Scientist: The target is a phosphopantetheine-binding protein from Actinomycetes.

Target sequence: MSVSYTEIVTTVTAIVARELGIPIEDLAADADLRSVEGADSVKVLRMIARVEREYDVELEDDDVFSAVTVAEVADVVQAALQVQAA

Starting binder sequence: SEEEELIEEIIEEVEEVEEVVEENEEEIEVEEVLEYVNRVANRLERNIPGFDAEDLTRDMLERSRGRPGMRRRMMRYLKLGVVWFLWFYRARQ

Here is the predicted structure of the unmutated complex.
Amino acid sequence: MSVSYTEIVTTVTAIVARELGIPIEDLAADADLRSVEGADSVKVLRMIARVEREYDVELEDDDVFSAVTVAEVADVVQAALQVQAA
Amino acid sequence: SEEEELIEEIIEEVEEVEEVVEENEEEIEVEEVLEYVNRVANRLERNIPGFDAEDLTRDMLERSRGRPGMRRRMMRYLKLGVVWFLWFYRARQ
């Protein structure tokens, strides 16, 4: 496995910003995604589905439900990649 | 609220159906799963202002198509969509 946490955060930030229609610089990694203007359930579904497709993983539902920031989503992705490699 | 309780009841039902679909995926038709998904989404749209059933179901189908376990994935994405809808519903109250 050669995908770093920083690369994951960068990729997830780009995906989320694109789905929300906001500039990447307006999306802090620790921002609560539920409070971002324009966010809704379908956009969050799209974000997660795109992340799963990008890394070819299926994230655990409980982990996804717990992750409310880009950084937390990146943590979940990194953990999923480590399990996949094991 | 009554809306919040309805959403919670639907989540519990979808979780149960997801398990059934996962355990019996090869014996359950894709069309049966799609019919269930549409029924749930339409129920939410009727009872919850601002819920867009077509938007949810279209995206779900696109994300599930061409991947192993399409029927299970459809149920999973329905569950995720409704859970996240409850998130936003609560945040906006």

All structures and binding effects here are computed predictions, so experiments might show something different.

For the first trial, is changing the binder's arginine 76 to valine and leucine 80 to asparagine likely to harm binding?

Colleague: Yes, it is predicted to be harmful. In the binder's fourth helix, Arg76 forms salt bridges with target Glu52, Glu58 and Asp61, while Leu80 rests against target Leu45, Asp61 and Phe65. The variant has no reliable bound structure. Losing either the charge or the hydrophobic packing could be responsible. The starting design remains our reference, the best so far.

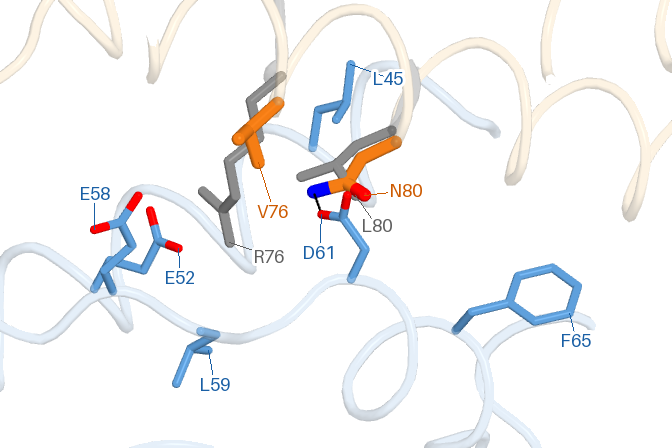
Arginine 76 to valine and leucine 80 to asparagine, with old side chains gray, new ones orange, and target residues including Leu45, Glu58, Asp61 and Phe65 blue. In every panel, a dashed line is a polar contact in that particular model; the text goes by what most predictions agree on, which may be fewer bonds.

Scientist: Can you tell me how binding shifts, if at all, with phenylalanine 88 to glutamine?

Colleague: It is predicted to shift downward. Further along the fourth helix, Phe88 nestles among target Arg34, Ala39, Asp40, Ser41 and Val44. Glutamine's placement is uncertain, but a polar amide probably covers this patch less well than a hydrophobic ring.

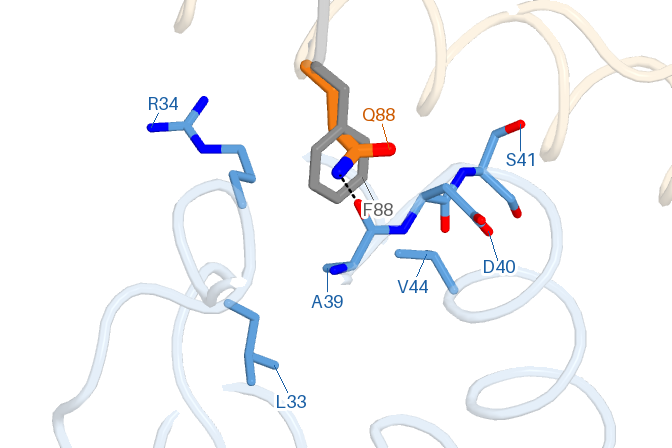
Phenylalanine 88 to glutamine, with target Arg34, Ala39, Asp40, Ser41 and Val44.

Scientist: Does the phenylalanine 85 to serine variant bind more tightly than the reference?

Colleague: No, predicted binding is essentially unchanged. Phe85, also in the fourth helix, only grazes target Ser41, so there seems little to lose. Serine hydrogen-bonds to that residue, while binder Leu80 loses contact with target Asp61. The reference stays.

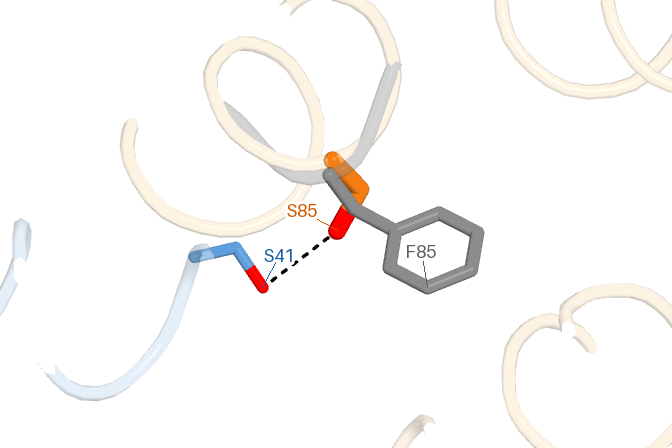
Phenylalanine 85 to serine, with target Ser41.

Scientist: Evaluate phenylalanine 88 to asparagine: better binder, worse binder, or equivalent?

Colleague: A far worse binder, by prediction, with no dependable placement on the target. Asparagine is polar like glutamine but shorter, and may be even less able to replace the ring's packing between target Arg34 and Val44.

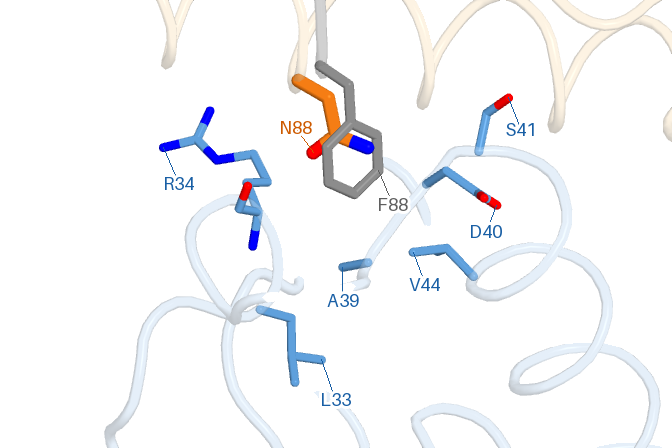
Phenylalanine 88 to asparagine, with target Arg34, Asp40, Ser41 and Val44.

Scientist: Tell me whether aspartate 59 to tryptophan, together with tyrosine 77 to histidine, affects binding.

Colleague: It seems to: modelled binding weakens. Asp59, in the binder's third helix, forms a salt bridge with target Arg46. Tyr77, in the fourth, lies against target Leu45 and Ala49 and hydrogen-bonds to Glu52. The new contacts are uncertain, and neither change can be singled out.

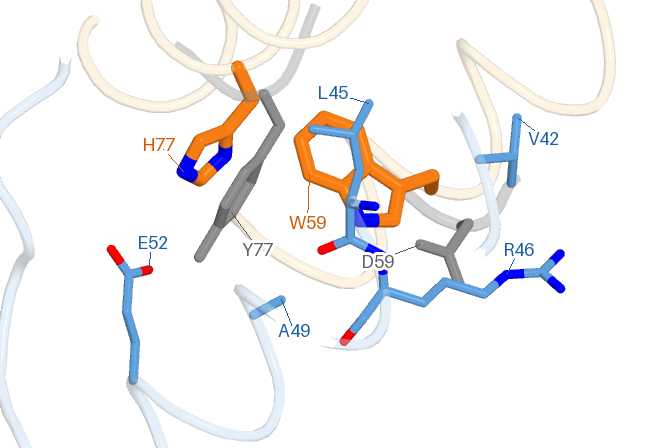
Aspartate 59 to tryptophan and tyrosine 77 to histidine, with target Leu45, Arg46, Ala49 and Glu52.

Scientist: Is tryptophan 87 to methionine likely to be harmful?

Colleague: No, it is predicted to be highly beneficial, and this variant becomes the reference. Trp87, in the fourth helix, contacts target Arg34 and Val68, whereas methionine settles against target Phe65. Binder Trp84 takes over Arg34 and Val68, leaving target Leu45, Ile48 and Val64. A slimmer, flexible hydrophobic side chain may fit better here, though this exchange of contacts doesn't clearly explain so large a gain.

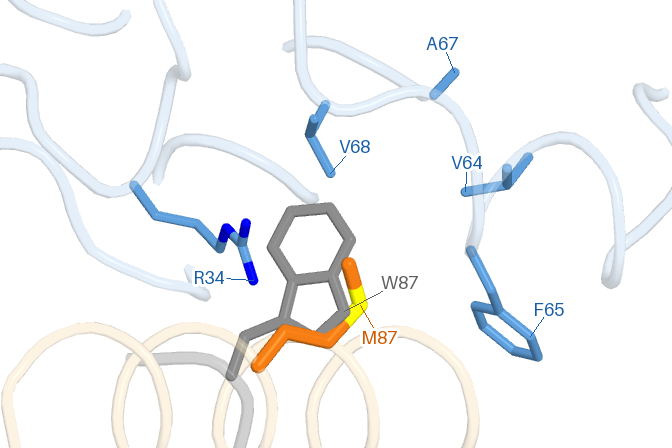
Tryptophan 87 to methionine, with target Arg34, Phe65 and Val68.

Scientist: How does binding shift, if at all, with arginine 92 to phenylalanine?

Colleague: It shifts downward in the prediction. Near the binder's C-terminus, Arg92 hydrogen-bonds to the backbone of target Arg34 and Ala39. A phenyl ring cannot donate those bonds and only brushes Arg34, which probably explains the loss.

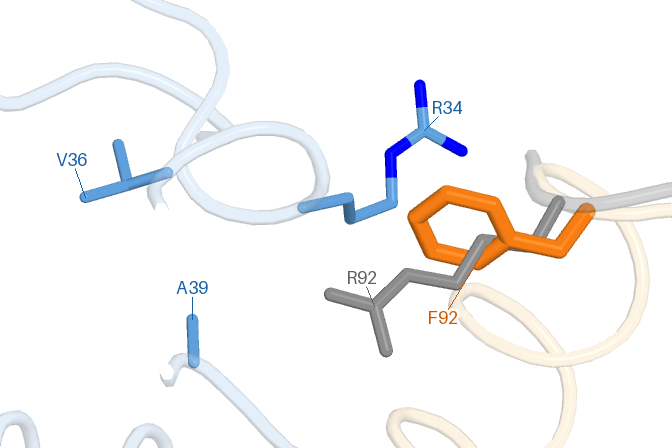
Arginine 92 to phenylalanine, with target Arg34, Val36 and Ala39.

Scientist: Does the arginine 73 to glutamate variant bind more tightly than the reference?

Colleague: No, computed binding is essentially unchanged, so the change is not kept. This fourth-helix position trades a salt bridge with target Glu58 for a like charge beside it. Elsewhere, binder Trp84 gains a hydrogen bond to the backbone of target Val64. Tolerance of a charge reversal suggests this salt bridge contributes little.

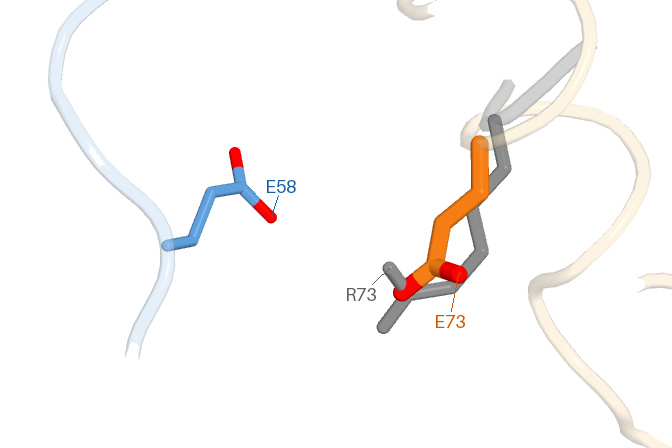
Arginine 73 to glutamate, with target Glu58.

Scientist: Evaluate phenylalanine 88 to isoleucine: better, worse, or equivalent?

Colleague: Equivalent in predicted binding, so Phe88 stays. Isoleucine keeps contact with target Arg34 and Asp40 but gives up Leu33, Ala39, Ser41 and Val44. Set beside the amides tried on the earlier reference, this suggests hydrophobic character matters more than the ring itself.

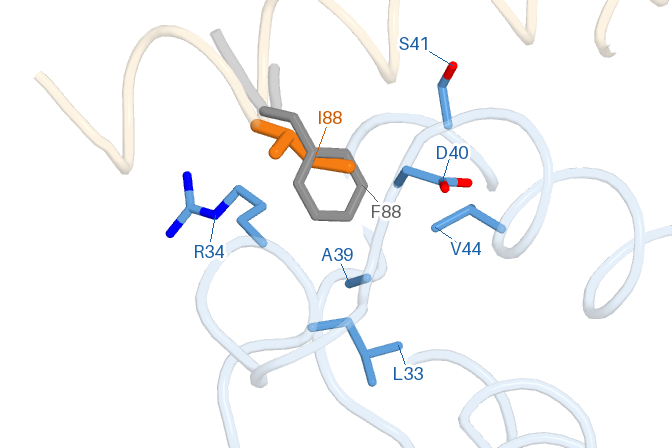
Phenylalanine 88 to isoleucine, with target Leu33, Arg34, Asp40 and Val44.

Scientist: Tell me whether arginine 76 to leucine affects binding.

Colleague: It seems to: predicted binding weakens sharply, and the bound arrangement becomes uncertain. Leucine can replace neither the salt bridges to target Glu52, Glu58 and Asp61 nor the hydrogen bond to the backbone of target Leu59. Since this change comes alone, it points to Arg76 as an anchor in that acidic cluster.

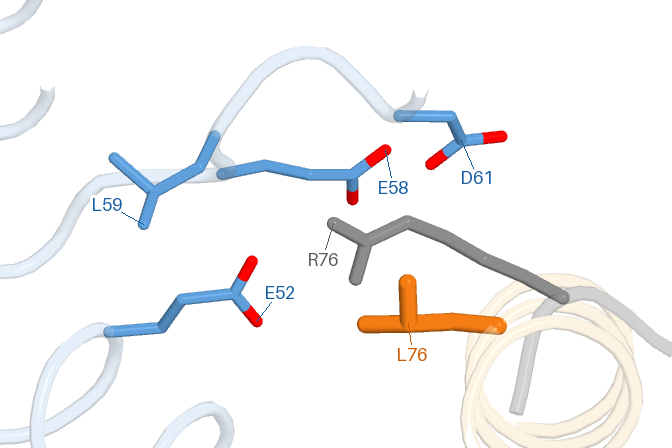
Arginine 76 to leucine, laid onto the earlier design's pose, with target Glu52, Glu58, Leu59 and Asp61.

Scientist: Is lysine 79 to tyrosine likely to harm binding?

Colleague: Yes, the expected harm is large. A helical turn from binder Arg76, Lys79 lies against target Asp61 and Phe65 and pairs with the aspartate's charge. Tyrosine keeps only the Phe65 contact, and binder Arg92 loses its hydrogen bond to target Ala39. The acidic cluster appears to need a positive charge here too.

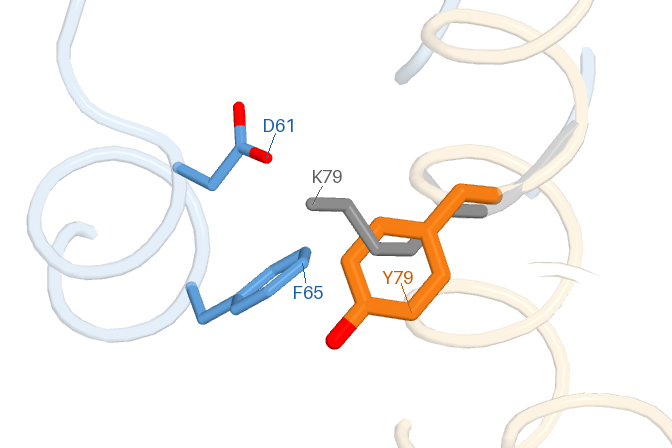
Lysine 79 to tyrosine, with target Asp61 and Phe65.

Scientist: Could you tell me how binding shifts, if at all, with phenylalanine 88 to glutamate?

Colleague: It is predicted to shift steeply downward, leaving no trustworthy bound structure. Glutamate would bring a negative charge into the patch that the ring covers, near target Leu33, Asp40 and Val44. Shielding that charge from water is probably costly, even with target Arg34 nearby.

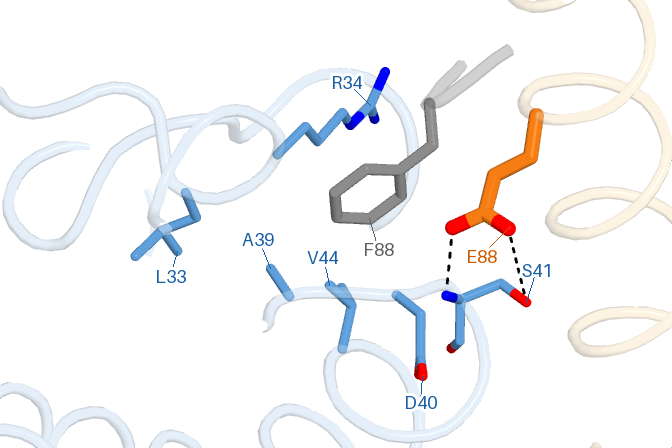
Phenylalanine 88 to glutamate, with target Leu33, Arg34, Asp40 and Val44.

Scientist: With aspartate 59 to lysine and tyrosine 77 to leucine, does the binder hold more tightly than the reference?

Colleague: No, modelled binding is weaker. Lys59 still touches target Arg46, but like charges replace the salt bridge, and binder Asp55 loses its own bridge to that arginine. Leu77 keeps target Leu45 but no longer reaches Ala49. Repulsion, reduced packing or both could be the cause.

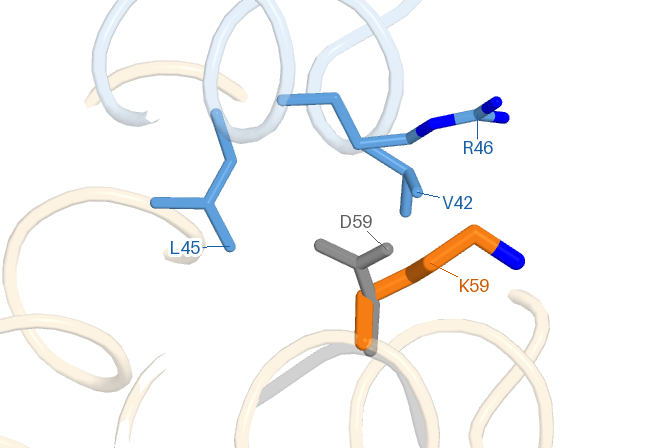
Aspartate 59 to lysine, with target Val42, Leu45 and Arg46.

Scientist: Evaluate phenylalanine 85 to tyrosine: better, worse, or equivalent?

Colleague: Equivalent, by prediction, and the reference stays. Either ring rests on target Ser41, and the added hydroxyl finds no new target partner. As with serine, the position looks permissive.

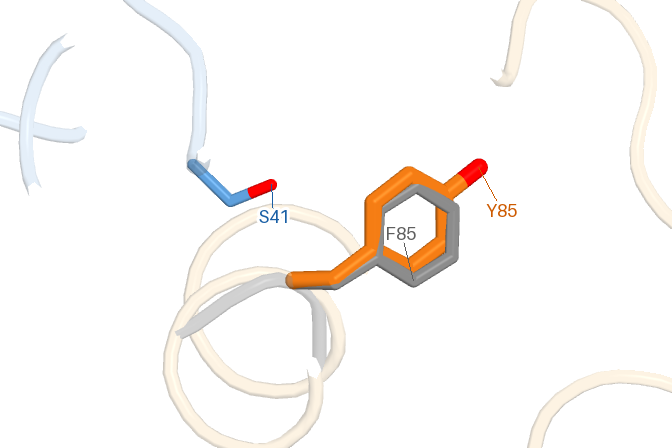
Phenylalanine 85 to tyrosine, with target Ser41.

Scientist: Tell me whether arginine 76 to leucine plus phenylalanine 88 to valine affects binding.

Colleague: It seems to: computed binding weakens greatly, and the binder cannot be placed with confidence. The pair removes the charge facing target Glu52, Glu58 and Asp61 and shrinks the side chain facing target Arg34 and Val44. Leu76 is already very damaging alone, so this says little about valine.

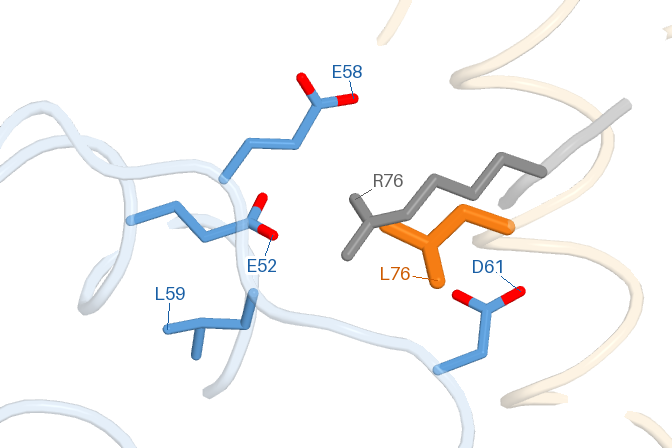
Arginine 76 to leucine, with target Glu52, Glu58, Leu59 and Asp61.

Scientist: Are arginine 63 to tryptophan and arginine 67 to tyrosine together likely to be harmful?

Colleague: No, they are predicted to be beneficial, and both enter the reference. In the binder's third helix, Arg63 touches target Arg46 and Ala49, putting positive charges close together. Tryptophan keeps those contacts without the charge and adds target Leu45. In the following loop, Arg67 has no lasting partner, while tyrosine skims target Arg53 and Asp56. Less repulsion and broader packing may outweigh losses such as binder Tyr77 leaving target Leu45, but neither change is tested alone.

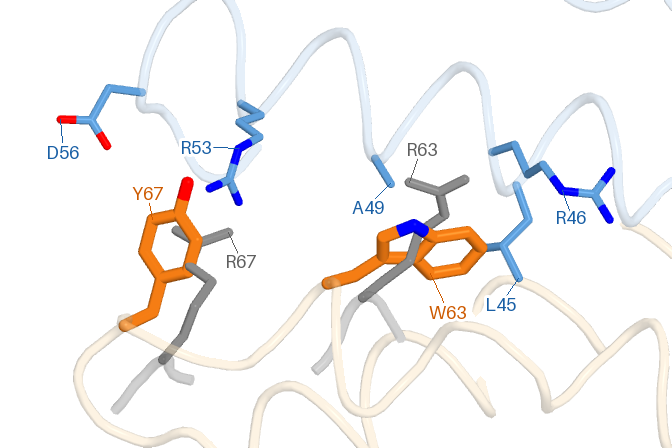
Arginine 63 to tryptophan and arginine 67 to tyrosine, with target Leu45, Arg46, Ala49, Arg53 and Asp56.

Scientist: How does binding shift, if at all, with aspartate 59 to threonine and tryptophan 84 to phenylalanine?

Colleague: It is predicted to shift upward, and both are carried forward. Threonine exchanges the salt bridge with target Arg46 for a hydrogen bond and fits against target Val42, Leu45 and Arg46. In the fourth helix, Trp84 touches target Arg34, Val44 and Val68, whereas phenylalanine sits among target Ser41, Val44, Leu45, Ile48, Val64 and Phe65. The smaller ring may suit this mostly hydrophobic pocket better, though the credit belongs to the pair. Binder Trp63 also trades target Leu45 and Arg46 for Arg50 and Arg53.

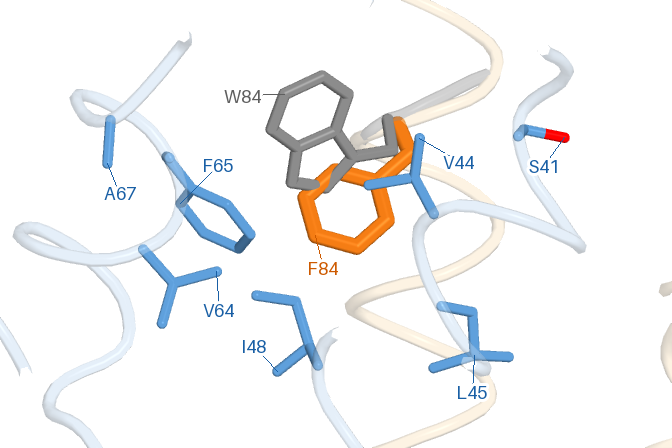
Tryptophan 84 to phenylalanine, with target Val44, Leu45, Ile48, Val64 and Phe65.

Scientist: Does the variant with arginine 65 to isoleucine and phenylalanine 85 to histidine bind more tightly than the reference?

Colleague: No, predicted binding is essentially unchanged, and neither is kept. The binder's loop loses the backbone hydrogen bond from position 65 to target Arg53, and His85 touches target Ser41 more lightly than phenylalanine does. Binder Arg73 loses its salt bridges to target Glu52 and Glu58, and binder Tyr77 its hydrogen bond to Glu52. The contacts don't explain why these losses cost so little.

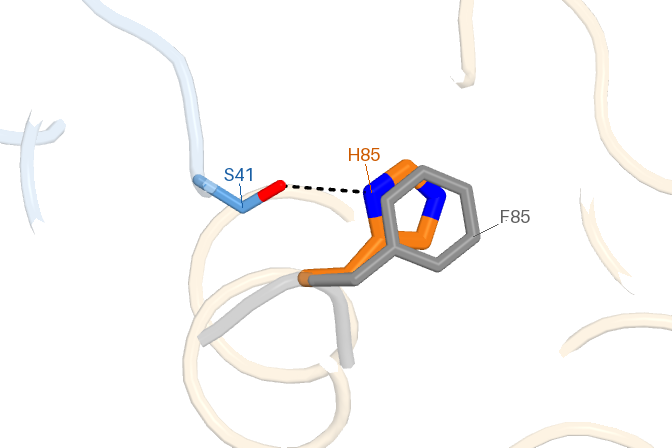
Phenylalanine 85 to histidine, with target Ser41.

Scientist: Evaluate tryptophan 63 to glutamate with lysine 79 to arginine: better, worse, or equivalent?

Colleague: Equivalent in the prediction, so the reference stays. Glu63 gives up packing against target Arg53 but gains a salt bridge with target Arg50, while Arg79 preserves the bridge to target Asp61. Binder Tyr67 loses a hydrogen bond to target Arg53, and binder Leu80 leaves target Leu45. The gains and losses may cancel.

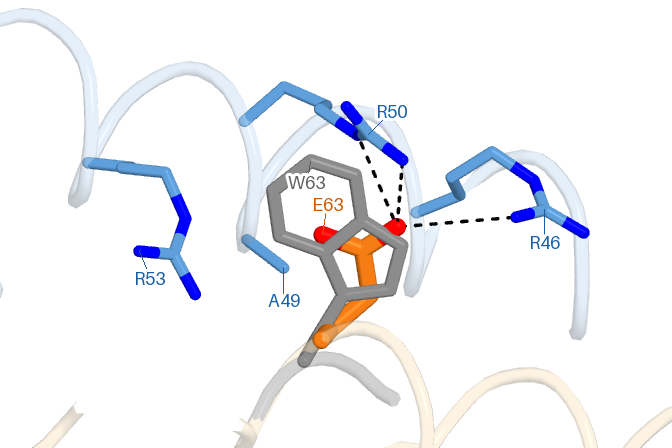
Tryptophan 63 to glutamate, with target Arg46, Ala49, Arg50 and Arg53.

Scientist: Which design is best overall?

Colleague: The one combining tryptophan 87 to methionine, arginine 63 to tryptophan, arginine 67 to tyrosine, aspartate 59 to threonine and tryptophan 84 to phenylalanine. It is predicted to bind far better than the start, with a confidently modelled interface.

Final binder sequence: SEEEELIEEIIEEVEEVEEVVEENEEEIEVEEVLEYVNRVANRLERNIPGFDAEDLTRTMLEWSRGYPGMRRRMMRYLKLGVVFFLMFYRARQ

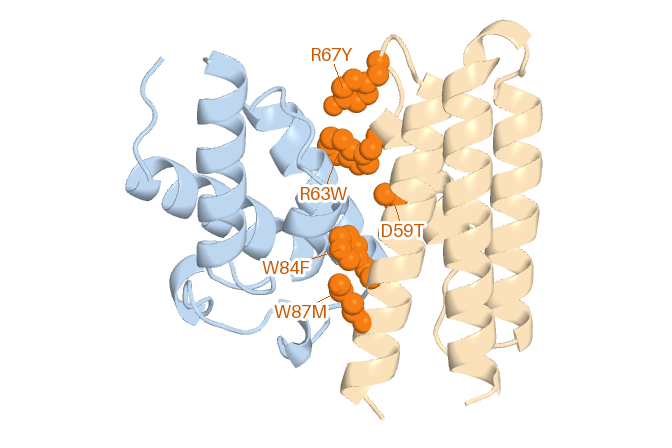
The whole final complex, with the target pale blue, the binder pale orange, and side chains that differ from the start as orange spheres.

Scientist: What does this target want from a binder?

Colleague: The predictions favor an interface carried mainly by the binder's fourth helix. Positive side chains face the target's Glu52, Glu58 and Asp61: arginine at 76, and lysine or perhaps arginine at 79. Further along, binder Leu80, Phe84 and Met87 cover the hydrophobic surface around target Leu45 and Phe65, where the biggest side chain is not necessarily the best. Binder position 88 favors phenylalanine or isoleucine, while 73 and 85 tolerate the substitutions tried.

Opposite the target's Arg46, Arg50 and Arg53, the predictions favor uncharged Thr59, Trp63 and Tyr67, though that evidence comes from paired changes, and glutamate at 63 may also serve. They disfavor removing the positive charge at 76 or 79, placing an amide or acid at 88, keeping tryptophan at 87 or putting phenylalanine at 92, and probably also positive charges at 59 or 63, beside the target's own arginines.